The target, the protein component of ribonuclease P from an unclassified Zixibacteria organism: MKDESLPKLLILKSKKEFEEVFEKGSRKSSGNLTIYCYTSNQPGIKFGFLADKRIKKSVSRNKLKRWLREIVRKNKEKFSSGQKTIFFAKKEALDKTYWDLYADFEKLFE

The starting binder, a nanobody, numbered sequentially along its chain: QVQLVESGGGLVQAEGSLRLSCLVSGDDYIDLFIGWYRQAPGKQREFVARIFDMFGDTYADSVRGRFTISKDNSKKTLYLQMGSLQPEDTAVYYCRLLGGEDYWGQGTQVTVSS

The two are predicted to dock like this:
């Protein structure tokens, strides 16, 4: 179980942490996915997962966030110490597959 | 494409009130991170207030208790209710929108006379 999930220590929790990434970080977008990434001097890697609130059903928003967590979990080696990254699933992602999001992820990290 | 248009600025006496509006045209903004910034003459642009539906409102210490941020998603409009205005609140006020991209308005001038 733990080997297949992102530990909670790797998850952005507070409003302040999200705001830091939004204010100081860079933004990239591809189709269905936007990322915000900020690299600090503090060690460690942190991830945030958001889904567009225009997606009315919470079950759908949680599915998209779960897919993004899984994509990140399988690609942890692409991240370096100090990086804080927010993954935002756009409304357009609602009609897409896990693999569509994976393709967007790969494009943003090529 | 998104455009942000601020309005409601003007000249007001100290201790007065103003309500700023920011109309968002283009894409739906209701699930976006949006806020107000200001730039006084000769100073750097500074944060005033922001709203993020997931996390609620955040205010700069200098305006906490005097300013109130709100939004009306059906009208795609962000508001800043400014009360107990002081001369140091004189600035150009800008709205800023994040979500997919980072957008800034052109600004509206607020001048507070003593």
């Amino acid at each position: 179980m733990k080997d297949e999930s992102l530990p909670k220590l790797l998850i952005l929790k507070s409003k302040k942490e999200f705001e830091e990434v939004f204010e100081k970080g860079s933004r990239k977008s591809s189709g269905n996915l936007t990322i915000y990434c900020y690299t600090s001097n503090q060690p460690g890697i942190k991830f945030g997962f958001l889904a567009d609130k225009r997606i009315k059903k919470s079950v759908s928003r949680n599915k998209l966030k779960r897919w993004l967590r899984e994509i990140v979990r399988k690609n942890k080696e692409k991240f370096s110490s100090g990086q804080k990254t927010i993954f935002f699933a756009k409304k357009e992602a609602l009609d897409k597959t896990y693999w569509d999001l994976y393709a967007d992820f790969e494009k943003l990290f090529e | 494409q998104v455009q942000l248009v601020e309005s409601g600025g003007g000249l007001v006496q100290a201790e007065g009130s103003l309500r700023l509006s920011c109309l968002v045209s283009g894409d739906d903004y209701i699930d976006l991170f949006i806020g107000w910034y200001r730039q006084a003459p000769g100073k750097q642009r500074e944060f005033v207030a922001r709203i993020f539906d997931m996390f609620g409102d955040t205010y700069a210490d200098s305006v906490r208790g005097r300013f109130t941020i709100s939004k009306d998603n059906s009208k795609k409009t962000l508001y800043l209710q400014m009360g107990s205005l002081q001369p140091e609140d004189t600035a150009v006020y800008y709205c800023r929108l994040l979500g997919g991209e980072d957008y800034w308005g052109q600004g509206t001038q607020v001048t507070v006379s003593s």

Let's begin with the site. On one side, a target helix presented F18 and F22 among the charges of K15, E19 and E23. Beside it, strands offered L33, T34, Y36, L50 and F88, while loops carried D52 and the basic K53, R54 and K90. Keep in mind that all the structures and binding effects here, however plausible, were computed and never measured. Each trial started from the best design so far, which I'll call the parent.

## Trial 1: T58S+G99F

The binder's T58, in CDR2, hydrogen-bonded to target K15 and E19, and G99, in CDR3, bonded through its backbone to target Y36. Predicted affinity for T58S+G99F was essentially unaltered, so the parent stayed. Serine kept both bonds, suggesting that the hydroxyl was what mattered. F99 traded the Y36 bond for contact with target R54, and binder D28 gained salt bridges to target R54 and K91, so gains and losses may have cancelled.

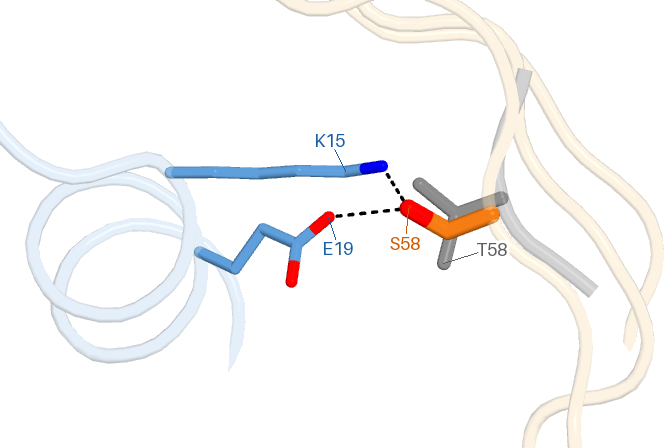
T58S beside target K15 and E19, with the old side chain gray, the new one orange and target residues blue. Dashes in these pictures mark polar contacts in a single prediction; only those that persist from model to model count as bonds in the text.

## Trial 2: F55D

F55, in CDR2, lay against target S14, K15 and F18. F55D was expected to weaken binding severely and was dropped. No reliable pose emerged, but aspartate was probably a poor substitute for a ring against F18, since burying a charge means stripping away its water.

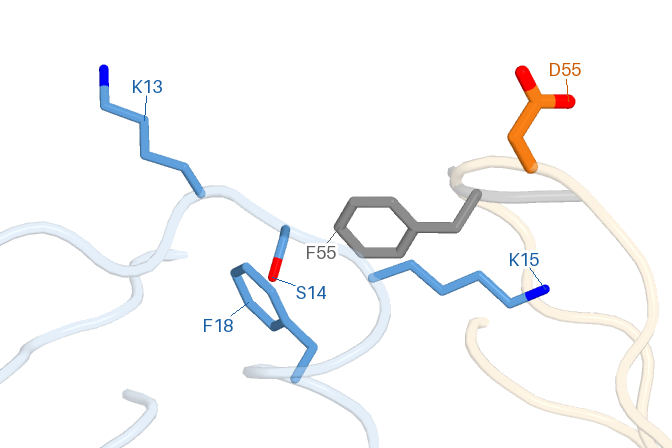
F55D with target K13, S14, K15 and F18.

## Trial 3: D28Y+D57N

D28, in CDR1, rested on target R54, while the backbone of D57, in CDR2, bonded to target K15. With D28Y+D57N, predicted binding persisted about unchanged, and the parent stood. Both new residues only grazed those partners, which suggests that neither original contact contributed much.

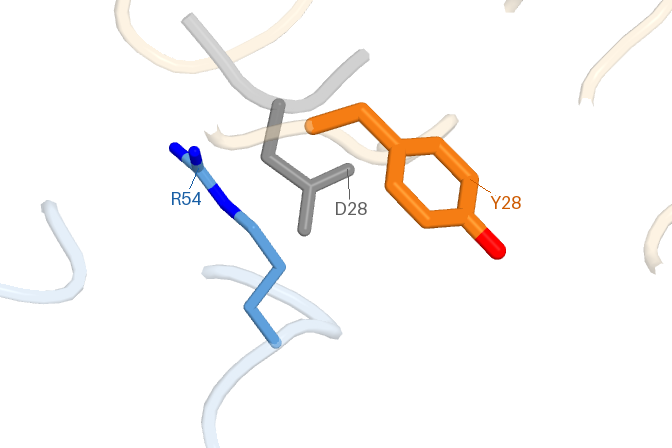
D28Y with target R54.

## Trial 4: D28E

Next, D28E lengthened that same binder acid beside target R54. Modelled affinity stayed in the same class, and the mutation was not kept. Glutamate did form a salt bridge with R54, but such pairs often gain little when water competes for both charges.

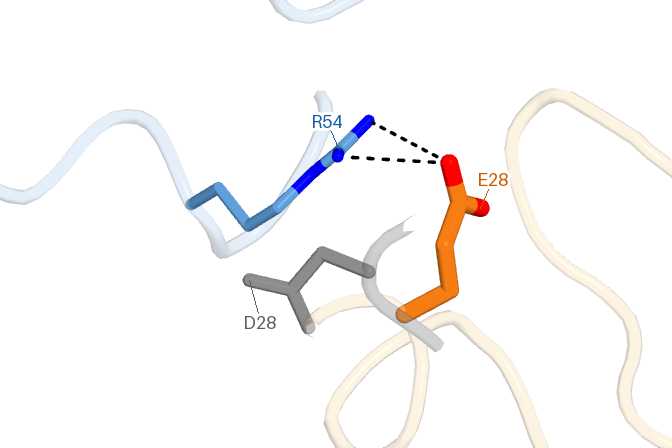
D28E with target R54.

## Trial 5: L98I+G100F

In CDR3, L98 touched target F22, and the backbone of G100 bonded to target R27. L98I+G100F was expected to improve binding and became the parent.

I98 now reached target Y36 as well as F22. F100 kept the backbone bond, added another to target T34, and settled against target S29, N32, L33, T34, F88 and K90. Elsewhere, binder I30 reached target K90, and target K53 exchanged contact with binder D53 for a salt bridge with D31. Covering unused surface with a ring is the tempting explanation, though neither mutation was tested alone.

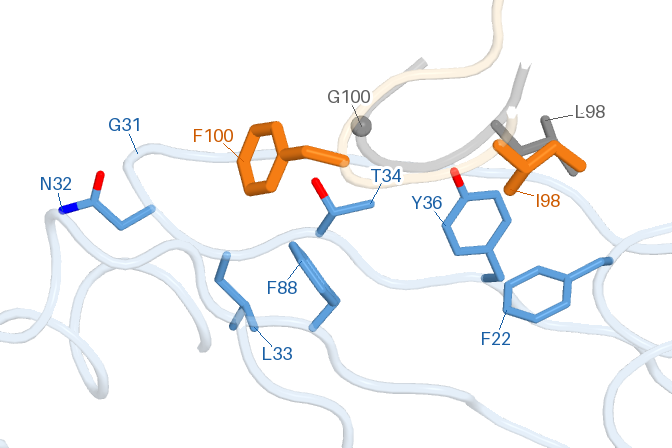
L98I+G100F with target F22, N32, L33, T34, Y36 and F88.

## Trial 6: I30D+R96A

I30, in CDR1, sat against target D52, R54, F88 and K90, and R96, in CDR3, formed a salt bridge with target E23. Relative to the parent, predicted binding for I30D+R96A deteriorated sharply, and the pair was discarded. D30 put a negative charge beside target D52, A96 lost the bridge, and binder Y37 and R50 lost packing against the target helix. Repulsion, the missing bridge or both could have been responsible.

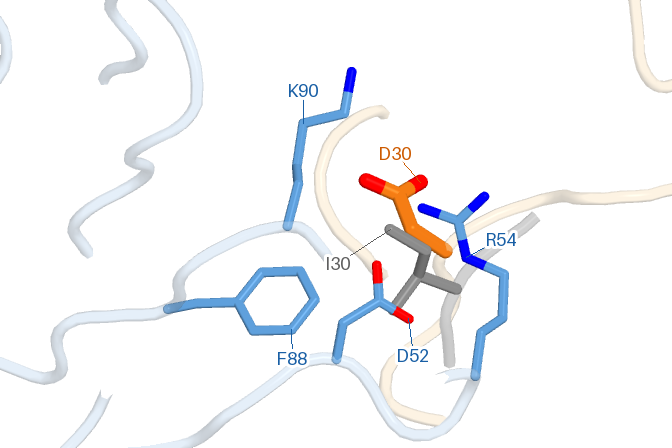
I30D with target D52, R54, F88 and K90.

## Trial 7: Y29D

Y29, in CDR1, only brushed target R54. Predicted affinity for Y29D was about the same, so the parent remained. Aspartate was just as loosely engaged, which probably explains the indifference, although binder I30 lost contact with target K90.

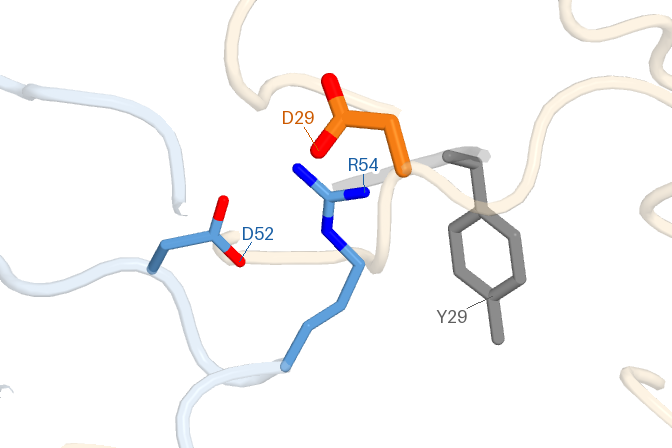
Y29D with target D52 and R54.

## Trial 8: I30K+G56D

Here we return to binder I30, against target D52, R54, F88 and K90, together with G56 in CDR2, which skimmed target K15. I30K+G56D was expected to weaken binding and was set aside. K30 kept only the R54 contact, and D56 hardly engaged K15. Binder D31 also lost its bridge to target K53, and binder D57 its bond to K15. Lost hydrophobic packing may have hurt, as may replacing a flexible glycine.

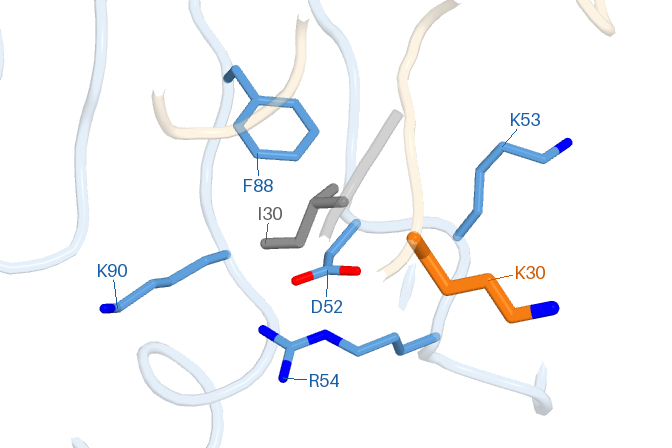
I30K with target D52, K53, R54, F88 and K90.

## Trial 9: I30F

I30F changed that same isoleucine alone. Computed binding held roughly level, and the parent was retained. Phenylalanine touched target D52, R54 and F88, though not K90, so the position appeared to accept a larger hydrophobic group without rewarding it.

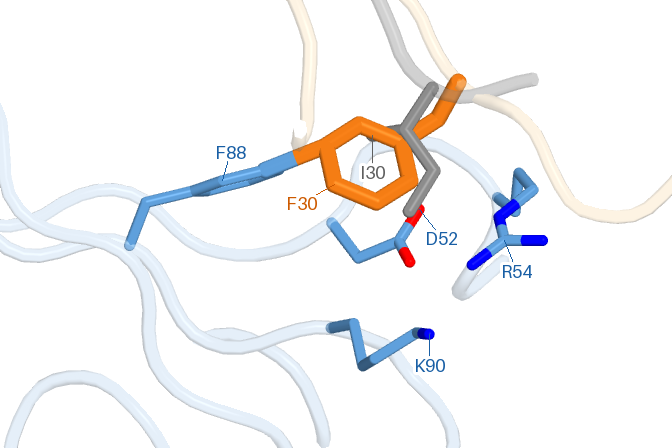
I30F with target D52, R54, F88 and K90.

## Trial 10: D28A+G56S

In this parent, binder D28 formed a salt bridge with target R54, and binder G56 scarcely met target K15. Predicted affinity for D28A+G56S improved, and both mutations were carried forward.

S56 hydrogen-bonded to K15 through backbone and side chain. A28 largely released R54, which bonded instead to the backbone of binder D27, while binder I30 and D31 lost some contacts. The benefit could have come from the serine, a rearranged CDR1 or both.

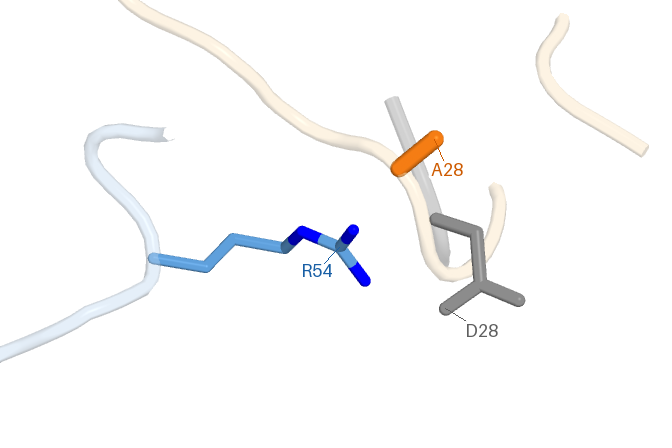
D28A with target R54.

## Trial 11: S56W+F100Y

Binder S56 held target K15, and binder F100 covered the patch around target L33, T34 and F88. S56W+F100Y was expected to weaken binding greatly, so the parent stayed. The pose was too uncertain to interpret. Tryptophan removed a bonding hydroxyl and added bulk, while tyrosine brought a hydroxyl to a possibly snug site; either might have been disruptive.

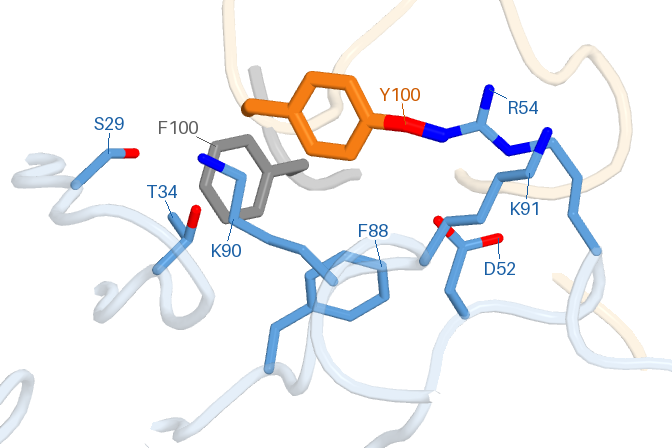
F100Y with target S29, T34, F88 and K90 among the residues drawn.

## Trial 12: E101K

E101, in CDR3, formed a salt bridge with target R27. With E101K, predicted binding deteriorated relative to the parent, and glutamate was kept. Lysine made only glancing contact with target R27 and Y36. Most likely, reversing the charge removed a useful attraction.

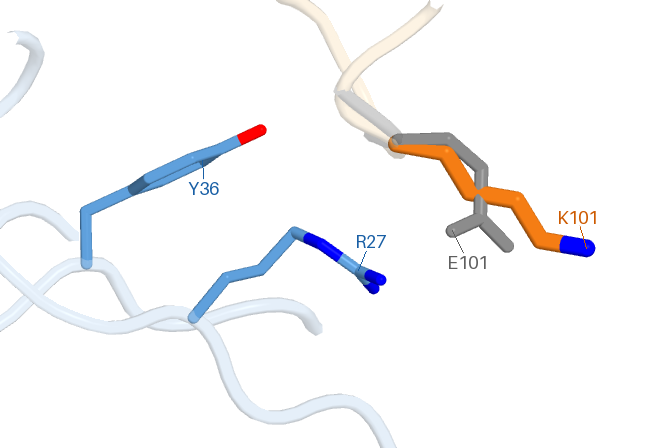
E101K with target R27 and Y36.

## Trial 13: Y29D

Binder Y29 still barely reached target R54 when Y29D came up again. Modelled affinity improved, making this the new parent.

D29 now lay against target D52, K53 and R54 and hydrogen-bonded to the backbone of K53, apparently outweighing the nearby like charge of D52. Recall that this mutation had been neutral before D28A+G56S. Perhaps removing the neighbouring acid let the loop settle differently. The lesson is that a mutation's value can depend on its background.

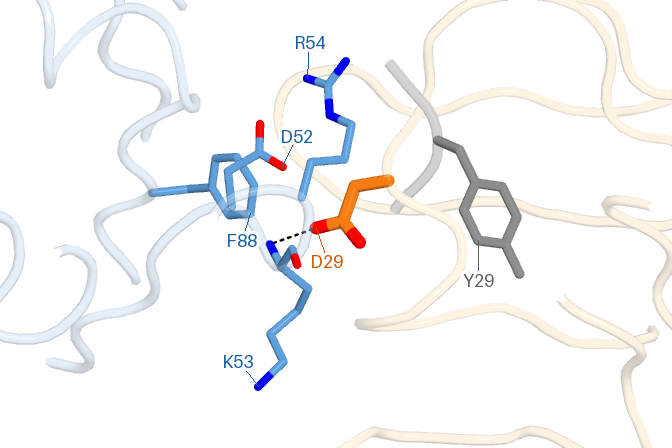
Y29D with target D52, K53, R54 and F88.

## Trial 14: D29Y+T58R

Binder D29 held that target loop, and binder T58 bonded to target K15 and E19. D29Y+T58R was expected to weaken binding drastically and was rejected. There was no trustworthy pose to inspect. Restoring tyrosine presumably undid the previous gain, but the larger fall hints that a long, positive arginine near K15 also cost something.

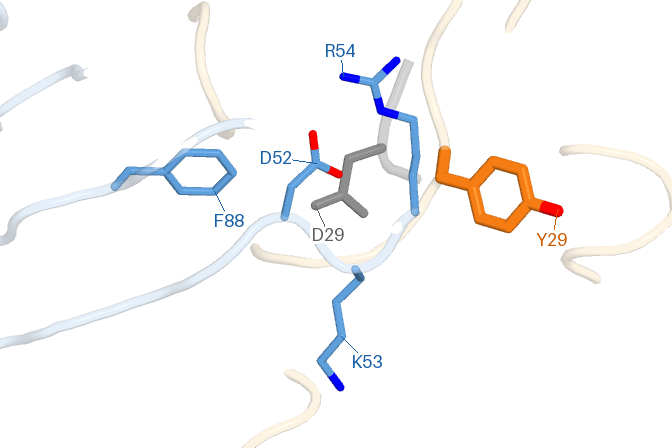
D29Y with target D52, K53, R54 and F88.

## Trial 15: I98N

Binder I98 nestled against target F22 and Y36. For I98N, predicted binding fell far below that of the parent, which stayed. Asparagine still touched Y36 and even hydrogen-bonded to it, but it left F22, and binder D29, L32 and F100 each lost some packing. A new hydrogen bond apparently could not replace hydrophobic contact with both rings.

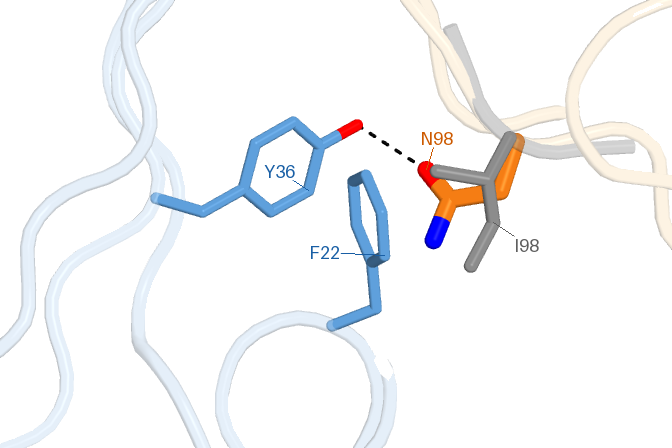
I98N with target F22 and Y36.

## Trial 16: D31L+F33A

In CDR1, D31 leaned on target K53 and F33 on target F22. Predicted affinity for D31L+F33A was badly compromised, and neither mutation was kept. L31 hardly met K53, A33 had no stable partner, and binder D27 lost its bonds to target R54 and K91. Uncovering F22 is a plausible cause, though losing the acid may also have mattered.

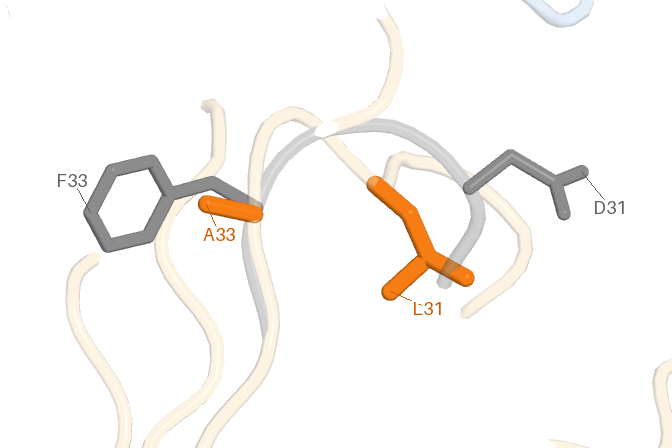
D31L+F33A, with the old binder laid onto the new pose and no target residue close enough to draw.

## The resulting design

The best design came from trial 13 and carried D28A+Y29D+G56S+L98I+G100F. It was predicted to bind far better than the start, with a confidently modelled interface.

Its sequence: QVQLVESGGGLVQAEGSLRLSCLVSGDADIDLFIGWYRQAPGKQREFVARIFDMFSDTYADSVRGRFTISKDNSKKTLYLQMGSLQPEDTAVYYCRLIGFEDYWGQGTQVTVSS

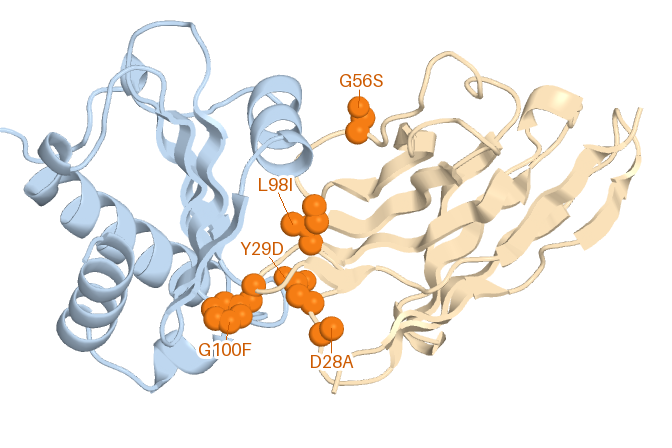
The whole final complex, with the target pale blue, the binder pale orange and side chains that differ from the start as orange spheres.

So what did this target want? The predictions favored a hydrophobic centre: binder F33, F52 and I98 around target F22, binder F55 against target F18, and binder F100 on the patch around target L33 and F88. At binder position 30, isoleucine and phenylalanine served about equally.

Around that centre, they favored small hydroxyl side chains at binder positions 56 and 58, facing target K15, along with complementary charges. Binder R50 and R96 met the acidic part of the target helix, and binder E101 paired with target R27. Binder D27, D29 and D53 engaged the target's K53 and R54 loop, with D29 helping only once A28 and S56 were present.

The predictions disfavored polar replacements at binder positions 55 and 98 and a positive charge at 101. Less certainly, because these mutations came in pairs, they argued against either charge at 30, bulky residues at 56 or 58, tyrosine at 100, and giving up D31, F33 or R96.